The target was Immunity protein 50 of a polymorphic toxin system, from an unclassified Sphingobacterium.

Target sequence: MKRIKNVENITSIYSTWKPSDIAFVKSLEWSIQNVVMVFYCQLRESVDGWPNTSEDFFEVSIIFENISSFKLDFSSAGLQLISGFDILDISDNGLEKINFQIEDYENDSINFCCEEVEINEVSNPVKISIG

Starting nanobody, numbered sequentially along the chain: QVQLVESGGGLVQAGGSLRLSCGASGTIGIILRYGWYRQASGKQRELVASINLNGNTHYADSVKGRFTISRDNAKNTVYLQMNSLKPEDTAVYYCKAKVLLDPDIYDYWGQGTQVTVSS

Structure prediction before any mutation:
Amino acid sequence: MKRIKNVENITSIYSTWKPSDIAFVKSLEWSIQNVVMVFYCQLRESVDGWPNTSEDFFEVSIIFENISSFKLDFSSAGLQLISGFDILDISDNGLEKINFQIEDYENDSINFCCEEVEINEVSNPVKISIG
Amino acid sequence: QVQLVESGGGLVQAGGSLRLSCGASGTIGIILRYGWYRQASGKQRELVASINLNGNTHYADSVKGRFTISRDNAKNTVYLQMNSLKPEDTAVYYCKAKVLLDPDIYDYWGQGTQVTVSS
Repeated sequence: MKRIKNVENITSIYSTWKPSDIAFVKSLEWSIQNVVMVFYCQLRESVDGWPNTSEDFFEVSIIFENISSFKLDFSSAGLQLISGFDILDISDNGLEKINFQIEDYENDSINFCCEEVEINEVSNPVKISIG
Repeated sequence: QVQLVESGGGLVQAGGSLRLSCGASGTIGIILRYGWYRQASGKQRELVASINLNGNTHYADSVKGRFTISRDNAKNTVYLQMNSLKPEDTAVYYCKAKVLLDPDIYDYWGQGTQVTVSS
């Protein structure tokens, strides 16, 4: 069983945070086999009314190491919503260096596997403009 | 090469219950996620419920508290228990499996099963 590295960087501030609290992709940087993504997050107590763009978001930077099977289907003219973001531990399936699957279970806007997931930085709350 | 076959659909009165089943067969690989989707006449297909390999579940707001998804990995089968059914639940229900056949990920769909809830 594999764990997300440094998840306490989020949970020390937002103790109930889950990957499904990720709402929008702010940025993506691809370097060789690693991807760093910055997300806008908002805690999700219920599906109704989430995400609420009139409320604050916090930013989470995540490093995904040794990517495979990378597929993106981003079609938004502005911020890309990911309404079903999930990080699945698949390390117990005997696949060499394939330990995590990242997906959007609602719309399939993102799907890939990787070896490691590491929380990098968490921001103070910010207000965002969607248009 | 995965085949999905749904069963358990039918006609039921409002307030009633149905249990849908979807069996997977063929060269299965690792089933990362099952999903139940539905499509009412003239509407877009929507996700109703999903369950990942670790047993974590997600539900559409319209069915939360009434529907329960579960999976039996030994039998490669996913279930949808539908309680307190309403006429607005009337739709064709589709099973979907997201499968890792290293190195690629594939989606497979069932043929659909009709659920009709009469008032």

All structures and changes in binding came from computation, not measurement.

## Candidate 1

The Asn54His + Pro103Gly substitutions were predicted to enhance affinity for the target. In CDR2, His54 kept the asparagine's packing against target Leu88 and added a hydrogen bond to the backbone of target Asp89, a plausible source of the gain. In CDR3, Gly103 preserved the proline's backbone hydrogen bond to target Ser69. Nearby, binder Ile105 gained contact with target Cys113, while binder Asp102 left target Leu95. The pair became the baseline.

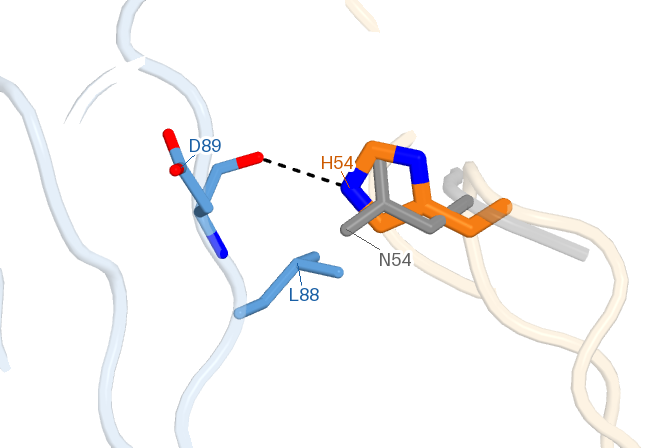
Asn54His beside target Leu88 and Asp89, with the old side chain in gray, the new one in orange and target residues in blue. These views use one predicted model apiece and draw its polar contacts as dashes; the text follows the consensus of the predictions, so the two can differ.

## Candidate 2

His54Phe + Ile105Thr appeared to impair predicted binding severely, and no reliable complex could be modelled. Phenylalanine could not supply the side-chain hydrogen bond that His54 had made to the target's Asp89 backbone. Threonine put a smaller, polar group where Ile105 had packed against target Ser69, Asn111 and Cys113. Either loss might have been responsible, and both mutations were dropped.

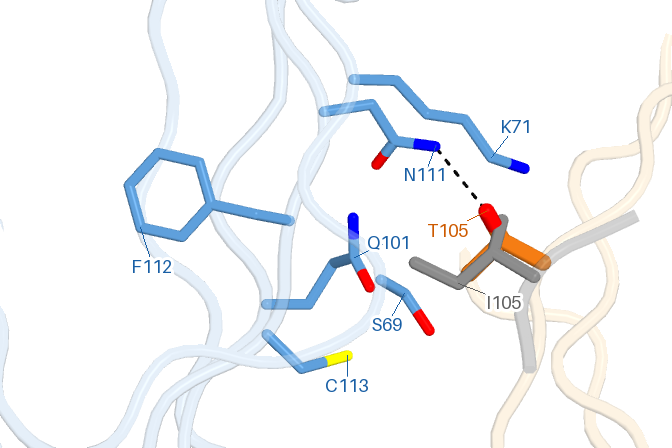
Ile105Thr with target Ser69, Lys71, Gln101, Asn111, Phe112 and Cys113.

## Candidate 3

The Ser50Arg + Asn52Thr variant was expected to bind far more weakly than the baseline. It gave no trustworthy pose, so only the old CDR2 contacts could be read. Ser50 had just grazed target Tyr105, and a long arginine may not have fitted there. Asn52 had packed on target Leu88 and hydrogen bonded to target Asp86, a reach that the shorter, branched threonine might not match. The baseline stood.

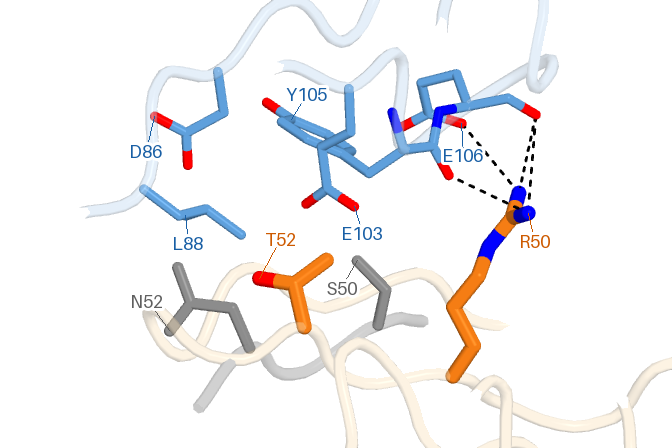
Ser50Arg and Asn52Thr with target Asp86, Leu88, Glu103, Tyr105 and Glu106.

## Candidate 4

The modelled interface after Leu32Phe + Asp104Thr was plausibly less stable. In CDR1, Leu32 had packed against target Leu88 and Gln101, whereas the phenylalanine lay against Gln101 and Glu103. Binder His54 also lost Leu88, suggesting that the ring disturbed packing around this hydrophobic strand residue. Binder position 104 made only glancing contact with target Ser69 before and after. Neither mutation was kept.

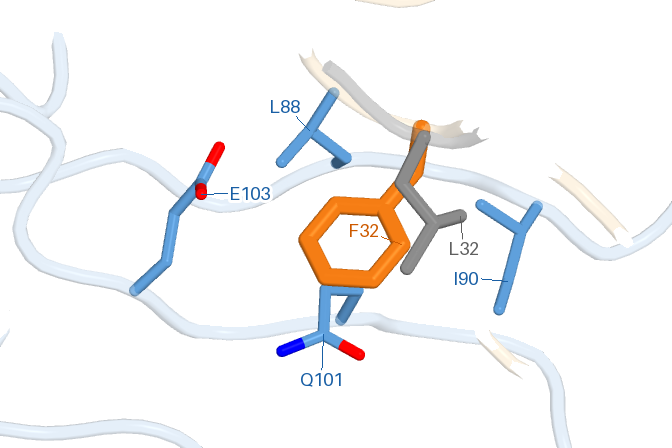
Leu32Phe with target Leu88, Ile90, Gln101 and Glu103.

## Candidate 5

The Lys98Trp + Leu100Tyr substitutions in CDR3 reduced predicted affinity. Tryptophan replaced the lysine's salt bridge to target Asp108 with a hydrogen bond. Tyr100 extended the leucine's contact with target Leu95 to Ile98 and Cys113, but binder Leu32 lost target Leu88. Giving up a positive charge against this acidic surface probably cost more than the added packing returned. The baseline was unchanged.

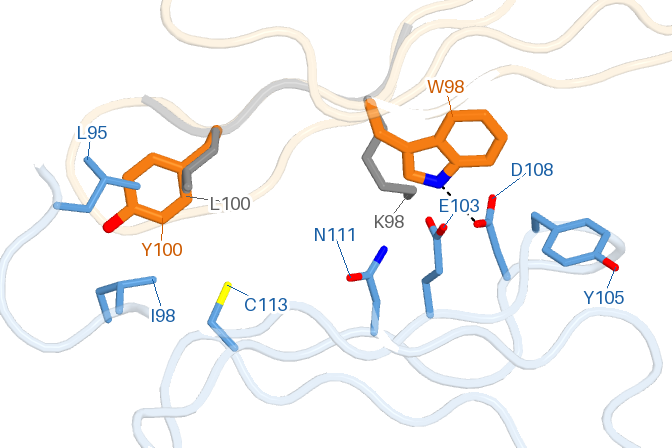
Lys98Trp and Leu100Tyr with target Leu95, Ile98, Glu103, Tyr105, Asp108, Asn111 and Cys113.

## Candidate 6

Asp104Glu + Ile105Leu appeared to improve binding in the prediction. Longer by a methylene, Glu104 hydrogen bonded to target Ser69, which the aspartate had only brushed. Leu105 retained the isoleucine's packing on target Ser69, Asn111 and Cys113 and also reached Gln101 and Phe112. Moving the branch farther from the backbone may have let it settle better against these strands. Binder Lys98 gained contact with target Glu103, and binder Ile30 lost target Leu95. Both mutations entered the baseline, their separate contributions unresolved.

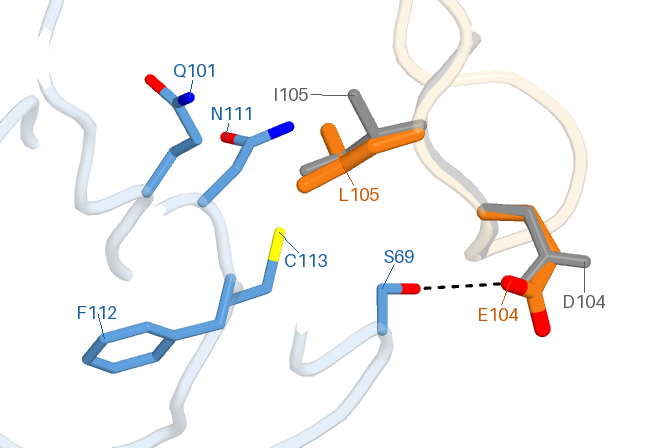
Asp104Glu and Ile105Leu with target Ser69, Gln101, Asn111, Phe112 and Cys113.

## Candidate 7

The Ile30Leu + Asp107Ser variant was predicted to bind more strongly than the baseline. Leu30 in CDR1 packed on target Asn93 just as isoleucine had. In CDR3, Ser107 removed a negative charge that had sat close to target Asp108. Binder Lys98 now formed a salt bridge with target Glu103 and a hydrogen bond to the backbone of target Asp104.

The backbone hydrogen bond to target Ser69 passed from binder Gly103 to Leu105, and binder Asn52 lost its bond to target Asp86. Relief of charge repulsion seemed the likeliest explanation, although the serine was not tested alone. This became the new baseline.

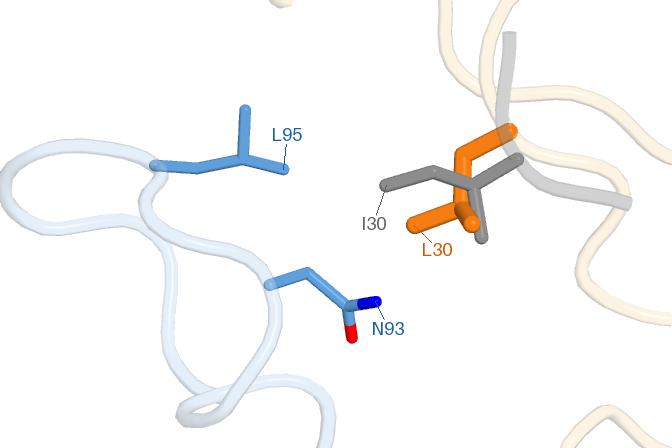
Ile30Leu with target Asn93 and Leu95.

## Candidate 8

The predicted interface after Tyr34Phe + His58Tyr was plausibly as stable as before. Binder position 34 had no persistent target contact with either ring. In CDR2, Tyr58 kept the histidine's packing on target Tyr105 but lost the hydrogen bond to it, suggesting that ring contact mattered more than that bond. The pair was not carried forward.

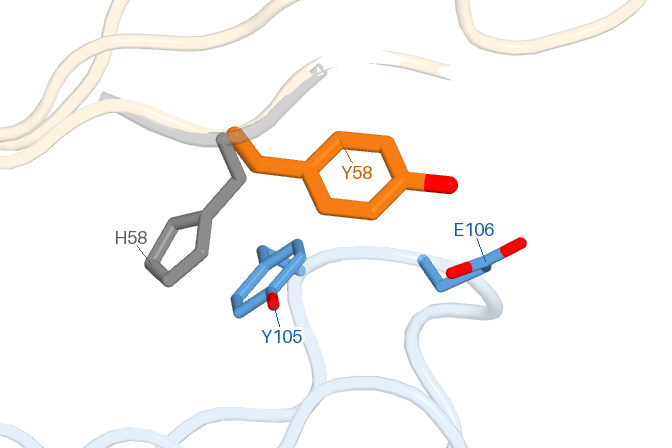
His58Tyr with target Tyr105 and Glu106.

## Candidate 9

The Leu100Phe + Leu105Ile substitutions were predicted to reduce affinity. Phe100 added target Ile98 to the leucine's contacts with Leu95 and Cys113. Ile105, however, lacked the backbone hydrogen bonds that Leu105 had made to target Ser69 and Lys71, and its packing moved from Ser69 and Asn111 toward Gln101. Binder Glu104 also lost its bond to Ser69. Despite some new contacts elsewhere, this stretch of CDR3 seemed less well seated, and the baseline was retained.

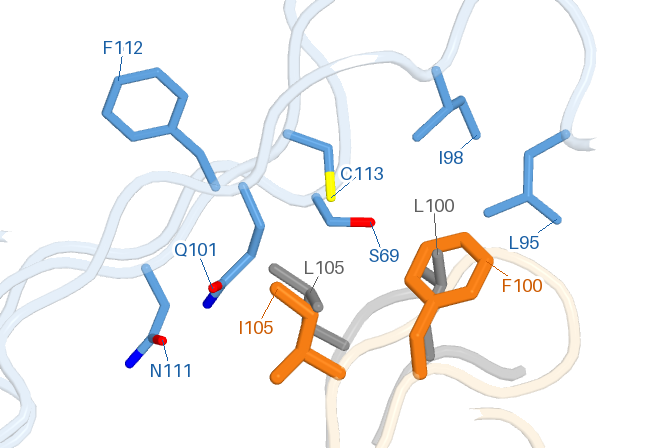
Leu100Phe and Leu105Ile with target Ser69, Leu95, Ile98, Gln101, Asn111, Phe112 and Cys113.

## Candidate 10

Leu32Trp + Asn52Val appeared to impair modelled binding greatly. Trp32 kept target Leu88 and Gln101 and added Glu103, while Val52 packed on Leu88 as asparagine had. Elsewhere, binder His54 lost Leu88, binder Lys98 lost its bond to the target's Asp104 backbone, and binder Glu104 lost its bond to target Ser69. The bulky indole may have displaced its neighbours, but the contacts did not fully explain so large a drop. Both mutations were discarded.

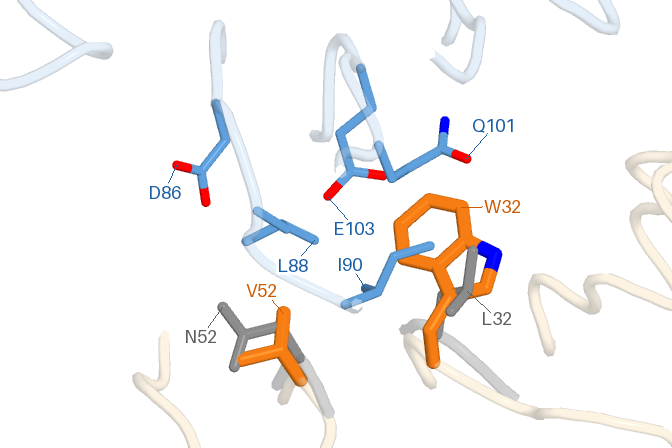
Leu32Trp and Asn52Val with target Asp86, Leu88, Ile90, Gln101 and Glu103.

## Candidate 11

The Arg33Gly + Leu100Phe variant was expected to show weaker binding than the baseline. Arg33 in CDR1 had formed salt bridges with target Asp86 and Glu103 and packed against Glu103 and Tyr105. Glycine kept none of this. Phe100 again reached target Ile98, which apparently could not offset leaving those acidic residues without the arginine. The pair was dropped.

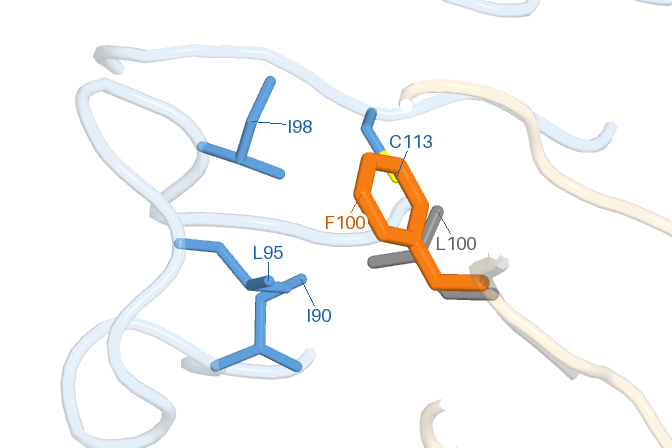
Leu100Phe with target Ile90, Leu95, Ile98 and Cys113.

## Candidate 12

The computed interface after Leu100Arg + Leu105Gln was plausibly far less stable, and no dependable pose emerged. Leu100 had covered target Leu95 and Cys113, while Leu105 had packed against target Ser69, Asn111, Phe112 and Cys113. Charged and polar replacements were probably poor partners for this partly hydrophobic patch, since burying them means shedding bound water. The baseline kept both leucines.

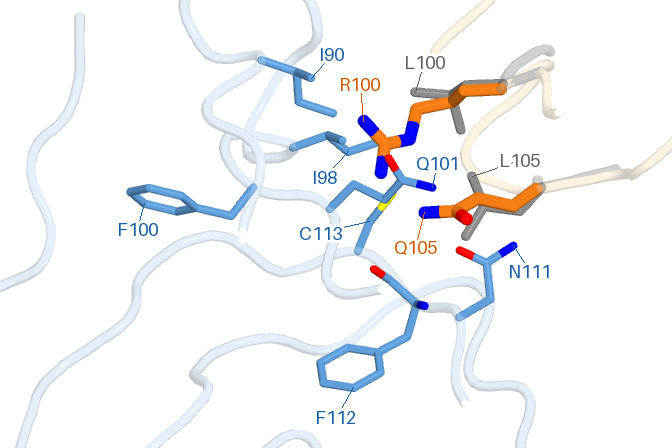
Leu100Arg and Leu105Gln, laid onto the baseline's pose, with target Ile90, Ile98, Phe100, Gln101, Asn111, Phe112 and Cys113.

## Candidate 13

The His58Tyr + Val99Thr substitutions were neutral with respect to predicted affinity. Tyr58 again packed on target Tyr105, this time trading the histidine's hydrogen bond to that residue for one to target Glu106. Binder position 99 made no lasting target contact as either valine or threonine. Together with candidate 8, this suggested that either ring suited binder position 58. The baseline stayed as it was.

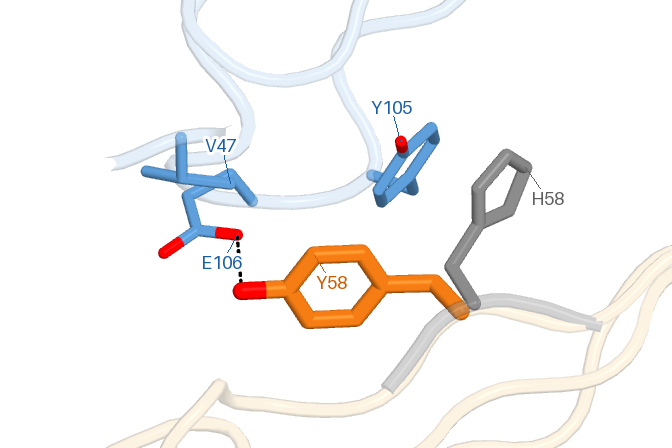
His58Tyr with target Val47, Tyr105 and Glu106.

## Candidate 14

His54Asn + Leu105Ile, which restored two starting residues, appeared to weaken predicted binding. Asn54 still packed on target Leu88 but lost the hydrogen bond to the Asp89 backbone. Ile105 kept its backbone bond to target Lys71 and its packing on Phe112, but gave up Ser69, Asn111 and Cys113. This agreed with candidates 1 and 6, though it did not separate the two positions. Neither reversion was adopted.

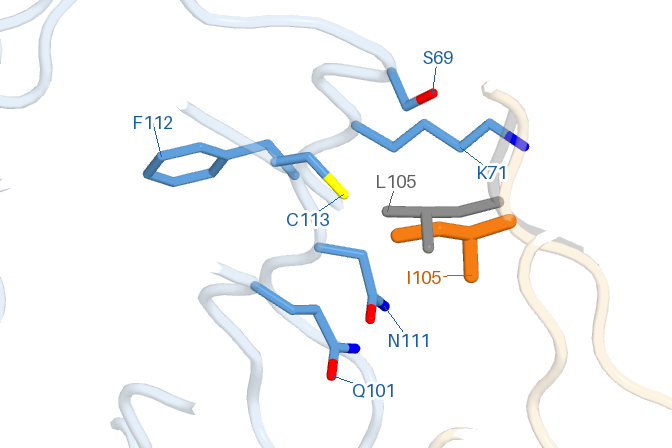
Leu105Ile with target Ser69, Lys71, Gln101, Asn111, Phe112 and Cys113.

## Candidate 15

The Leu32Gln + Arg33Met variant was predicted to bind much more weakly than the baseline, and it could not be placed on the target with confidence. Glutamine brought a polar amide to where Leu32 had packed on target Leu88. Methionine kept much of the arginine's length but had no charge for target Asp86 and Glu103. CDR1 had probably lost its hydrophobic and electrostatic holds at once, and the pair was rejected.

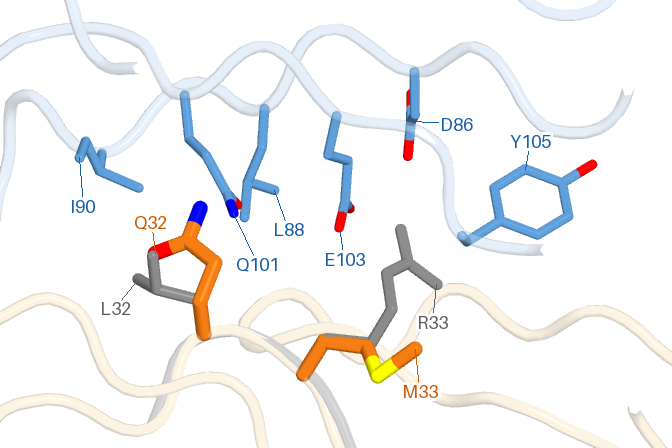
Leu32Gln and Arg33Met, laid onto the baseline's pose, with target Asp86, Leu88, Ile90, Gln101, Glu103 and Tyr105.

## Candidate 16

The modelled interface after Arg33His + Lys96Tyr was plausibly much less stable. His33 made only a hydrogen bond to target Glu103, in place of the arginine's salt bridges and packing. In CDR3, Tyr96 likewise reduced a salt bridge with target Asp108 to a hydrogen bond. Binder Lys98 also lost its links to target Glu103 and Asp104. Largely neutral hydrogen-bonding groups seemed unable to stand in for positive charges here, and the baseline stood.

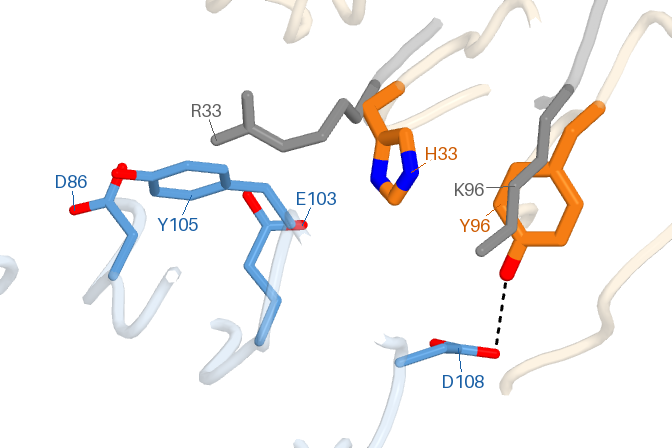
Arg33His and Lys96Tyr with target Asp86, Glu103, Tyr105 and Asp108.

## The final design and the target's preferences

Candidate 7 was the best design overall, carrying Ile30Leu + Asn54His + Pro103Gly + Asp104Glu + Ile105Leu + Asp107Ser. Its interface was modelled with confidence, and its predicted binding was far better than that of the starting nanobody.

Final sequence: QVQLVESGGGLVQAGGSLRLSCGASGTIGLILRYGWYRQASGKQRELVASINLHGNTHYADSVKGRFTISRDNAKNTVYLQMNSLKPEDTAVYYCKAKVLLDGELYSYWGQGTQVTVSS

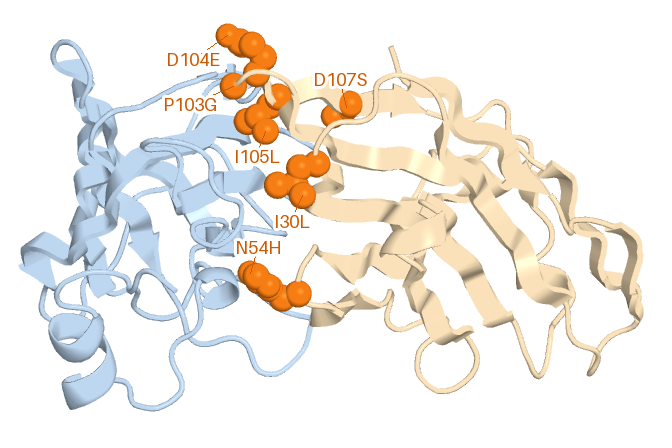
The whole final complex, with the target in pale blue, the binder in pale orange and the side chains that differ from the start as orange spheres.

Because every mutation was tested in a pair, preferences at single positions remained inferences. The predictions favored positive charges at binder Arg33, Lys96 and Lys98, facing target Asp86, Glu103 and Asp108, with a neutral residue at binder position 107. They also favored leucines at binder position 32 against target Leu88, at 100 against Leu95 and Cys113, and at 105 against Asn111, Phe112 and Cys113. Binder His54 and Glu104 supplied hydrogen bonds to the target's Asp89 backbone and Ser69, while either histidine or tyrosine at binder position 58 could lie against target Tyr105.

The predictions disfavored removing any of those positive charges, placing aromatic or polar side chains at binder positions 32 and 100, using isoleucine or a polar residue at 105, and replacing Asn52 with a β-branched residue. Overall, they favored a binder that matched the target's acidic residues with positive charge and covered its hydrophobic patches with leucine-sized side chains.